The target was Terminal repeat-encoded protein: MIILNYTKEKEMITMTKTIKQLESQLESLERKSDEELANGYYDRFERTCAQIRELDLQIELKKNSETV

The starting antibody Fv, numbered sequentially along each chain, was: VH: QVQLVQSGAEVKKPGSSVKVSCKASGGFTYTDRISWVRQAPGQGLEWMGRIKPSNGETNYAQKFQGRVTITADKSTSTAYMELSSLRSEDTAVYYCARASYRYLPGGLFSDYWGQGTLVTVSS VL: DIQMTQSPSSVSASVGDRVTITCRASQGIGNVLAWYQQTPGKAPKLLIYAAKRLQSGVPSRFSGSGSGTDFTLTISSLQPEDFATYYCQQGFSSPYTFGPGTKVDIK

Predicted structure:
Amino acid sequence: MIILNYTKEKEMITMTKTIKQLESQLESLERKSDEELANGYYDRFERTCAQIRELDLQIELKKNSETV
Amino acid sequence: QVQLVQSGAEVKKPGSSVKVSCKASGGFTYTDRISWVRQAPGQGLEWMGRIKPSNGETNYAQKFQGRVTITADKSTSTAYMELSSLRSEDTAVYYCARASYRYLPGGLFSDYWGQGTLVTVSS
Amino acid sequence: DIQMTQSPSSVSASVGDRVTITCRASQGIGNVLAWYQQTPGKAPKLLIYAAKRLQSGVPSRFSGSGSGTDFTLTISSLQPEDFATYYCQQGFSSPYTFGPGTKVDIK
């Protein structure tokens, strides 16, 4: 029950973010990945890159659905 | 299917400039980087610089700092490389290449390459 | 700048041979290394990224190994279409330098 509500709430928050907000989040993740690579935190780097790939796809899907 | 299509071959005199274009037929994703790599006749690959079209951020090899300018036009999905003060040793095939977090970790290595543009510098 | 070296500079081999090409970085680059194949008159083609990961559509006879400073590309059974020059590239820090290339000739 609570777990289901948390999951739905998380999905609603993501849906309400603007493309600019998502792009800002993506740039922050890119900076994080650069720092992780520079410091040799390779497993963290790979996980952050996966998050960046996911968000990049979400931004494209949101742009396509808005057609503006 | 992303294709990178470059402008045609050019013949230039020493001291002049050249501007090579690179159109991404499928457009740019937010994480795309366009790199420029050249290859002199019979020689290896030389990385020149790159741009992130989404925010215009550029990065240049020190060897080309001050002579190369890399730009992008998001509305036409086209990147440009301009090399000034041309010398005979700048004779090379110039490639654009795309890297993207969409397809590879870190957006570092290039999975798609343009066809190359021969620039010949002769007096 | 990180300098990349390759050996050998060229190799002649027969169809079916195992070919090994090495790449060395002047400082540690983790696994942030790619291998490219270039046939005459064509743009480079990505074979391997992250030192060991095979790019989609690349035959399984190609494999990569190594980390840190020493890396190897192996062609387990050389085919006629593998006649090309092979380049490594580090992606660890700008400028993202290439190795000088290894030319593979088919006897």

All structures and binding effects described here came from computation, and none was measured.

## Step 1: light-chain N31F

Light-chain N31F strengthened the modelled interaction, and this variant became the incumbent. In CDR-L1, Asn31 had touched and hydrogen-bonded to target Tyr42. Phe31 gave up that bond but lay against Leu37, Gly40 and Tyr42, with a backbone-to-backbone hydrogen bond to Leu37. Light-chain Ala50 also gained contact with Tyr42. The ring probably covered this largely nonpolar patch better than a small amide did.

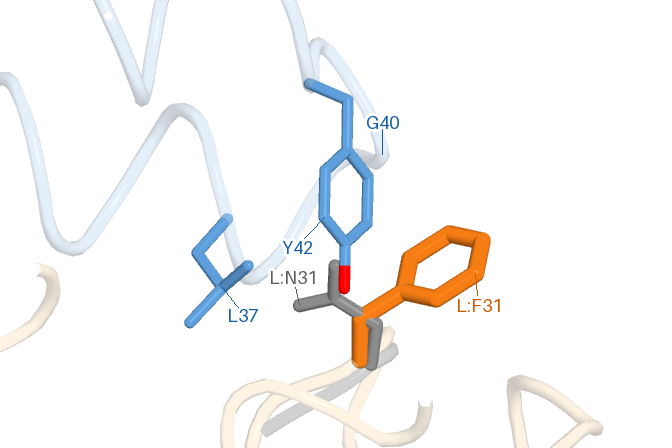
Light-chain N31F by target Leu37, Gly40 and Tyr42, with the old binder overlaid on the new pose (old side chain gray, new orange, target residues blue). The close-ups each come from a single predicted structure, whose polar contacts are dashed; the text follows the consensus of the predictions, so the two can differ.

## Step 2: heavy-chain R33I

Heavy-chain R33I was predicted to diminish binding sharply and was dropped. Arg33 in CDR-H1 had formed a salt bridge with target Glu30, whereas Ile33 made no consistent contact. A short hydrocarbon presumably offered neither the reach nor the charge to engage that carboxylate.

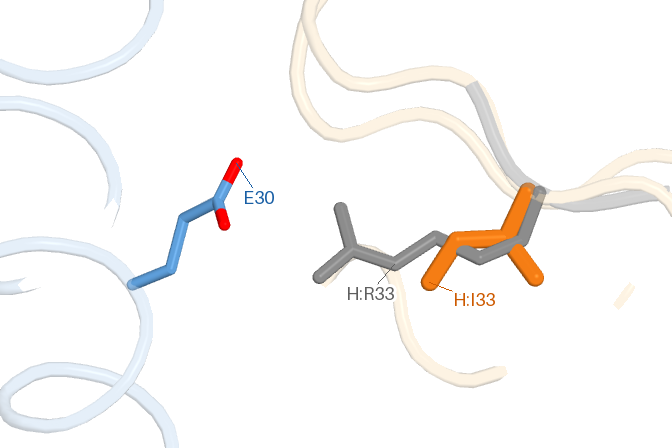
Heavy-chain R33I with target Glu30.

## Step 3: heavy-chain T31I

With heavy-chain T31I, the modelled interaction got far weaker, so the incumbent stayed. Thr31 in CDR-H1 had rested against target Leu26 and Asp56. The variant could not be placed reliably, leaving its contacts unknown. Extra bulk and the loss of a hydroxyl may have been a poor match for the nearby aspartate.

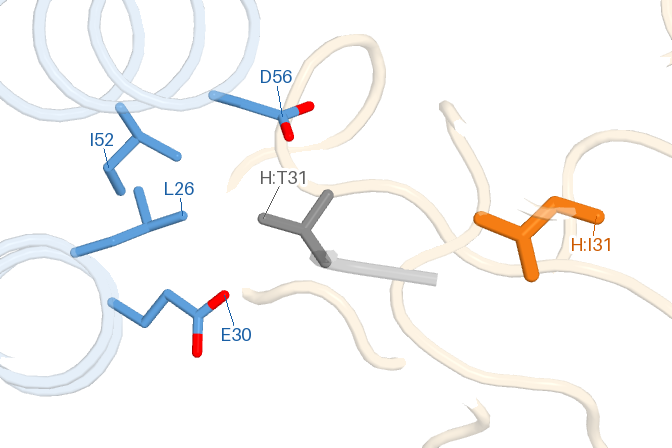
Heavy-chain T31I overlaid on the earlier pose, with target Leu26, Glu30, Ile52 and Asp56.

## Step 4: CDR-H3 and CDR-L1

Combining heavy-chain Y101T, R102P and F109Y with light-chain G30T greatly diminished predicted binding, and none was kept. In the incumbent, heavy-chain Tyr101 contacted target Glu30 and Ile52 and hydrogen-bonded to Asp34, while heavy-chain Arg102 formed salt bridges with Asp56 and Glu60. Heavy-chain Phe109 met target Leu37, and light-chain Gly30 grazed Leu37 and Ala38.

No dependable binding geometry emerged. Losing the tyrosine ring or constraining CDR-H3 with proline could have hurt, but the effects were not separable.

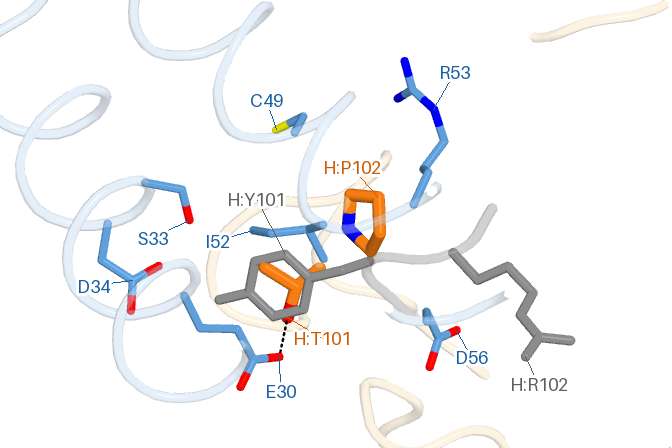
Heavy-chain Y101T and R102P among target residues including Glu30, Asp34, Ile52 and Asp56.

## Step 5: CDR-H1, CDR-H3 and CDR-L1

Heavy-chain T31I, Y101L and L108A, together with light-chain V32A, left the modelled interaction much weaker and were discarded. Leucine lacked the hydroxyl that heavy-chain Tyr101 could offer target Asp34. The alanines shortened heavy-chain Leu108, which had skimmed Asp34, and light-chain Val32, which had covered target Leu37 and Ala38. The new complex was too uncertain to read. T31I had been damaging alone, so this result said little about the others.

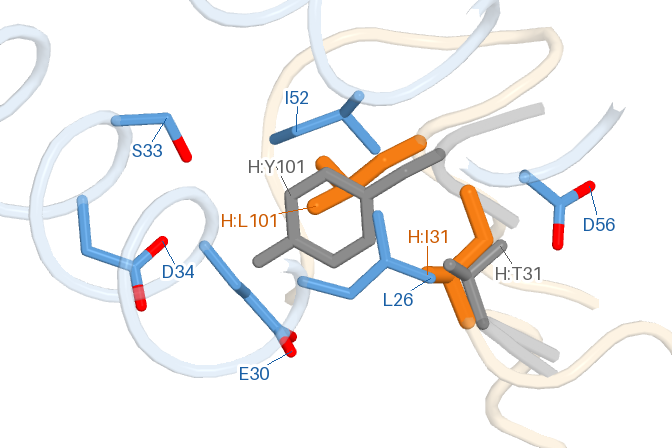
Heavy-chain Y101L and T31I near target Leu26, Glu30, Asp34, Ile52 and Asp56.

## Step 6: light-chain G30F

Predicted binding diminished with light-chain G30F, and the incumbent held. Where Gly30 had only brushed target Leu37 and Ala38, Phe30 leaned on Asn39 and Gly40. However, light-chain Phe31 lost its backbone hydrogen bond to Leu37, light-chain Val32 lost Ala38, and heavy-chain Tyr101 switched its hydrogen bond from target Asp34 to Ser33. The added ring seemed to gain contact at its neighbours' expense.

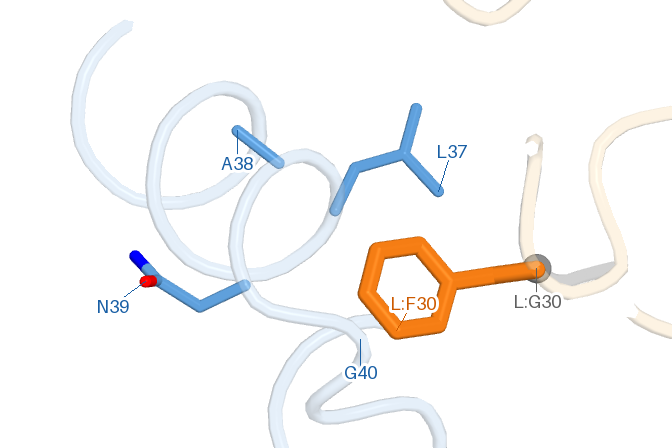
Light-chain G30F by target Leu37, Ala38, Asn39 and Gly40, with the old binder overlaid on the new pose.

## Step 7: heavy-chain R33H

Heavy-chain R33H weakened the modelled interaction and was not retained. The salt bridge to target Glu30 disappeared and His33 found no lasting partner, although heavy-chain Tyr101 gained packing against target Asp34. Histidine is shorter than arginine and mostly uncharged at neutral pH, so, like isoleucine, it probably could not replace the ion pair.

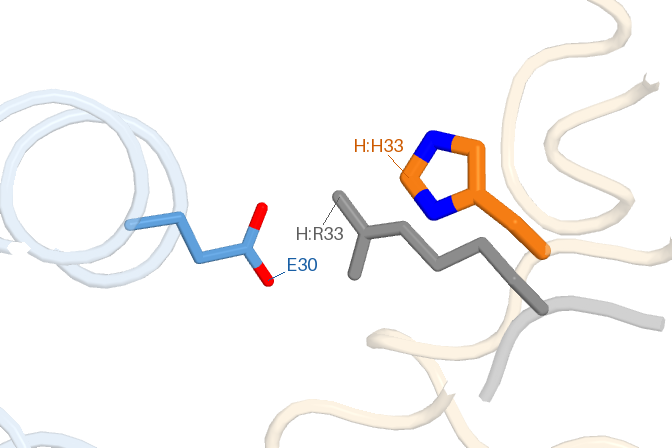
Heavy-chain R33H with target Glu30.

## Step 8: heavy-chain Y101R

Heavy-chain Y101R left predicted binding about the same, so tyrosine stayed. Arg101 preserved the contacts with target Glu30 and Ile52, formed salt bridges with Glu30 and Asp34, and hydrogen-bonded to Ser33. Meanwhile, light-chain Ala50 lost touch with target Tyr42. That loss, or the cost of stripping water from charged groups, may have offset the new ion pairs.

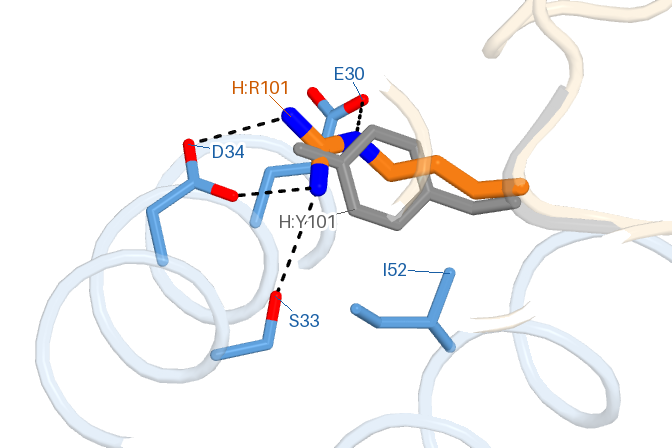
Heavy-chain Y101R with target Glu30, Ser33, Asp34 and Ile52.

## Step 9: CDR-H1, CDR-H3, CDR-L1 and CDR-L2

The modelled interaction got much weaker with heavy-chain F28S and P105D plus light-chain V32A and K52G, and the set was rejected. Heavy-chain position 28 had no stable contact either way. Like the proline before it, heavy-chain Asp105 touched target Phe45 and Cys49. It added a salt bridge to Arg53, but sat near the similarly charged Glu46.

On the light chain, Ala32 no longer reached target Ala38, Gly52 lost Tyr42, Phe31 lost its packing with Leu37 and Tyr42, and Ala50 lost Leu37. Both charge repulsion and the thinner packing were plausible causes.

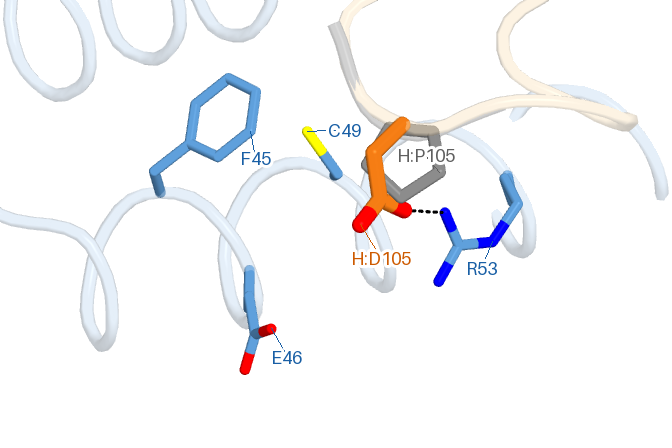
Heavy-chain P105D with target Phe45, Glu46, Cys49 and Arg53.

## Step 10: heavy-chain Y30T

Heavy-chain Y30T made little difference to the modelled interaction and was not adopted. Tyr30 in CDR-H1 had lain along target Glu23, Leu26 and Glu27, hydrogen-bonding to the last. Thr30 kept Glu23 and Leu26 and bonded to Lys63 instead, suggesting that a smaller hydroxyl-bearing residue could do comparable work.

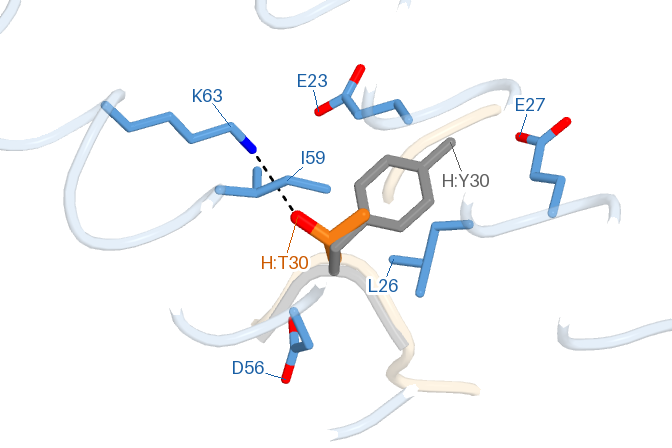
Heavy-chain Y30T near target Glu23, Leu26, Glu27 and Lys63.

## Step 11: light-chain R53L

Light-chain R53L was predicted to boost binding and joined N31F in the incumbent. In CDR-L2, Leu53 kept arginine's contact with target Tyr42 but gave up its salt bridge to Glu46. A nonpolar neighbour may have suited the tyrosine ring better.

Other shifts complicated that reading. Heavy-chain Tyr30 gained contact with target Ile59 and Lys63, hydrogen-bonding to Lys63 instead of Glu27. Heavy-chain Arg102 lost packing against target Asp56, and light-chain Phe31 lost its backbone bond to Leu37.

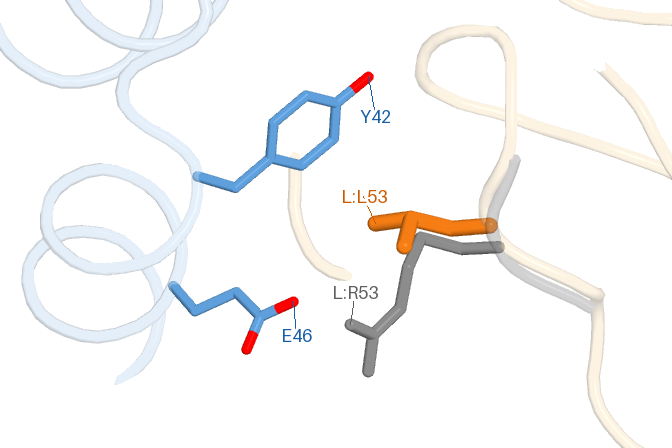
Light-chain R53L with target Tyr42 and Glu46.

## Step 12: CDR-H1, CDR-H3 and CDR-L2

Heavy-chain Y30R, R102Y and L108Q with light-chain A51Y diminished predicted binding steeply, leaving the incumbent in place. Heavy-chain Arg30 formed salt bridges with target Glu23, Asp56 and Glu60 but approached the positive Lys63. Heavy-chain Tyr102 rested on target Arg53, abandoning arginine's bridges to Asp56 and Glu60, and heavy-chain Thr31 also lost Asp56.

Heavy-chain Gln108 remained marginal at target Asp34, while light-chain Tyr51 made fuller contact with Tyr42. The new salt bridges did not rescue the combination, and no single mutation could be blamed.

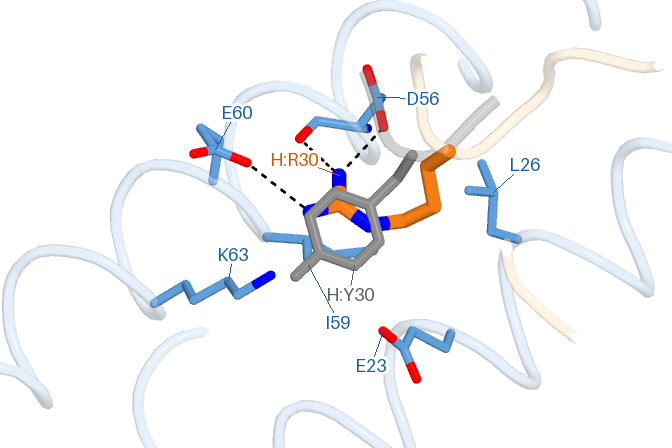
Heavy-chain Y30R near target Glu23, Asp56, Glu60 and Lys63.

## Step 13: light-chain K52R

The modelled interaction was essentially unchanged by light-chain K52R, so the incumbent stood. Both side chains lay against target Tyr42 from CDR-L2, consistent with a swap between long, positive residues. Elsewhere, heavy-chain Tyr30 let go of target Lys63 without an evident net cost.

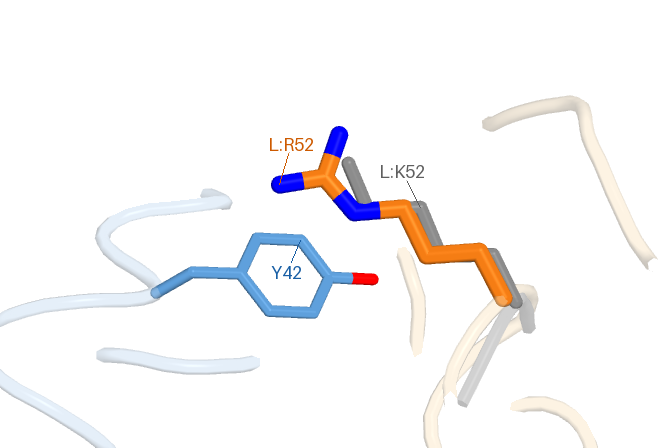
Light-chain K52R with target Tyr42.

## Step 14: CDR-H1, CDR-H3, CDR-L1 and CDR-L2

Heavy-chain T29S and R102G with light-chain G30K and K52R made the modelled interaction stronger, and all were carried forward. Heavy-chain Ser29, like threonine, only grazed target Asp56. Heavy-chain Gly102 surrendered the Asp56 and Glu60 salt bridges and the Leu57 contact, but its backbone hydrogen-bonded to target Arg53. Light-chain Lys30 met target Ala38 and hydrogen-bonded to Asn39, while light-chain Arg52 added a hydrogen bond to Tyr42.

Heavy-chain Tyr30 returned from target Ile59 and Lys63 to Glu27, which also gained a salt bridge from heavy-chain Lys52. Glycine's flexibility may have let CDR-H3 settle differently, but the gain belonged to the set. Only K52R had been tried alone, with little effect.

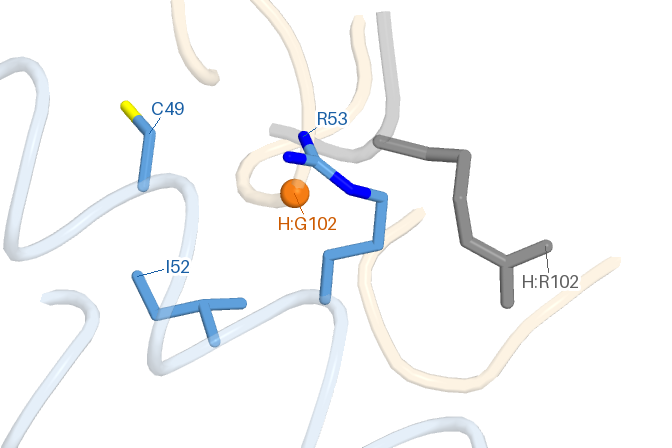
Heavy-chain R102G by target Cys49, Ile52 and Arg53, with the old binder overlaid on the new pose.

## Step 15: CDR-H1, CDR-H3, CDR-L1 and CDR-L2

Heavy-chain Y30P and L108M plus light-chain K30Y and L53F were predicted to diminish binding greatly and were set aside. In the incumbent, heavy-chain Tyr30 contacted target Glu23, Leu26 and Glu27, and heavy-chain Leu108 met Asp34. Light-chain Lys30 engaged target Ala38 and Asn39, and light-chain Leu53 touched Tyr42. The variant had no trustworthy placement, so its contacts could not explain the result. Proline might have distorted CDR-H1.

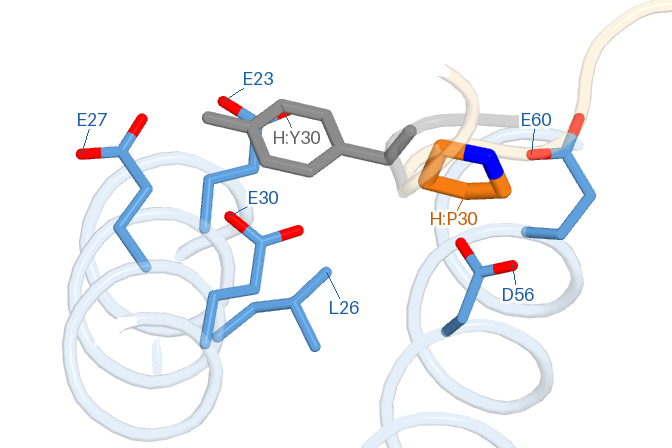
Heavy-chain Y30P overlaid on the earlier pose, near target Glu23, Leu26, Glu27 and Asp56.

## The final design and what the predictions favored

The best design came from step 14: VH: QVQLVQSGAEVKKPGSSVKVSCKASGGFSYTDRISWVRQAPGQGLEWMGRIKPSNGETNYAQKFQGRVTITADKSTSTAYMELSSLRSEDTAVYYCARASYGYLPGGLFSDYWGQGTLVTVSS VL: DIQMTQSPSSVSASVGDRVTITCRASQGIKFVLAWYQQTPGKAPKLLIYAARLLQSGVPSRFSGSGSGTDFTLTISSLQPEDFATYYCQQGFSSPYTFGPGTKVDIK

It carried heavy-chain T29S and R102G and light-chain G30K, N31F, K52R and R53L. Its modelled interaction was far stronger than that of the starting design, and its interface was predicted with confidence.

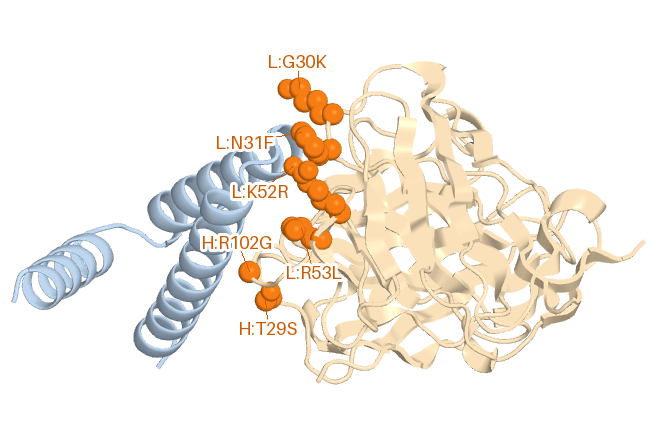
The final complex, with the target pale blue, the binder pale orange and side chains differing from the start as orange spheres.

On the light chain, the predictions favored nonpolar coverage of the target from Leu37 to Tyr42, using an aromatic ring at position 31, valine at 32, alanine at 50 and leucine at 53. Long, hydrogen-bonding side chains at 30 and 52 fitted alongside, though their benefit appeared only in combination.

On the heavy chain, they favored positive and polar partners for the target's acidic surface. Arg33 opposite target Glu30 was the clearest case, supported by heavy-chain Lys52. Position 31 preferred threonine to isoleucine, 30 accepted tyrosine or threonine, and 101 accepted tyrosine or arginine, both combining packing with polar bonds. Further along CDR-H3, Gly102 and Tyr103 engaged target Arg53, while heavy-chain Leu104 covered target Phe45, Glu46 and Cys49.

The predictions argued against replacing heavy-chain Arg33 with a neutral residue, putting isoleucine at heavy-chain 31 or placing phenylalanine at light-chain 30. New loop prolines and trimmed light-chain contacts were also suspect, though tested only in groups. Extra salt bridges did not reliably improve predicted binding, so a new contact was best judged together with those it displaced.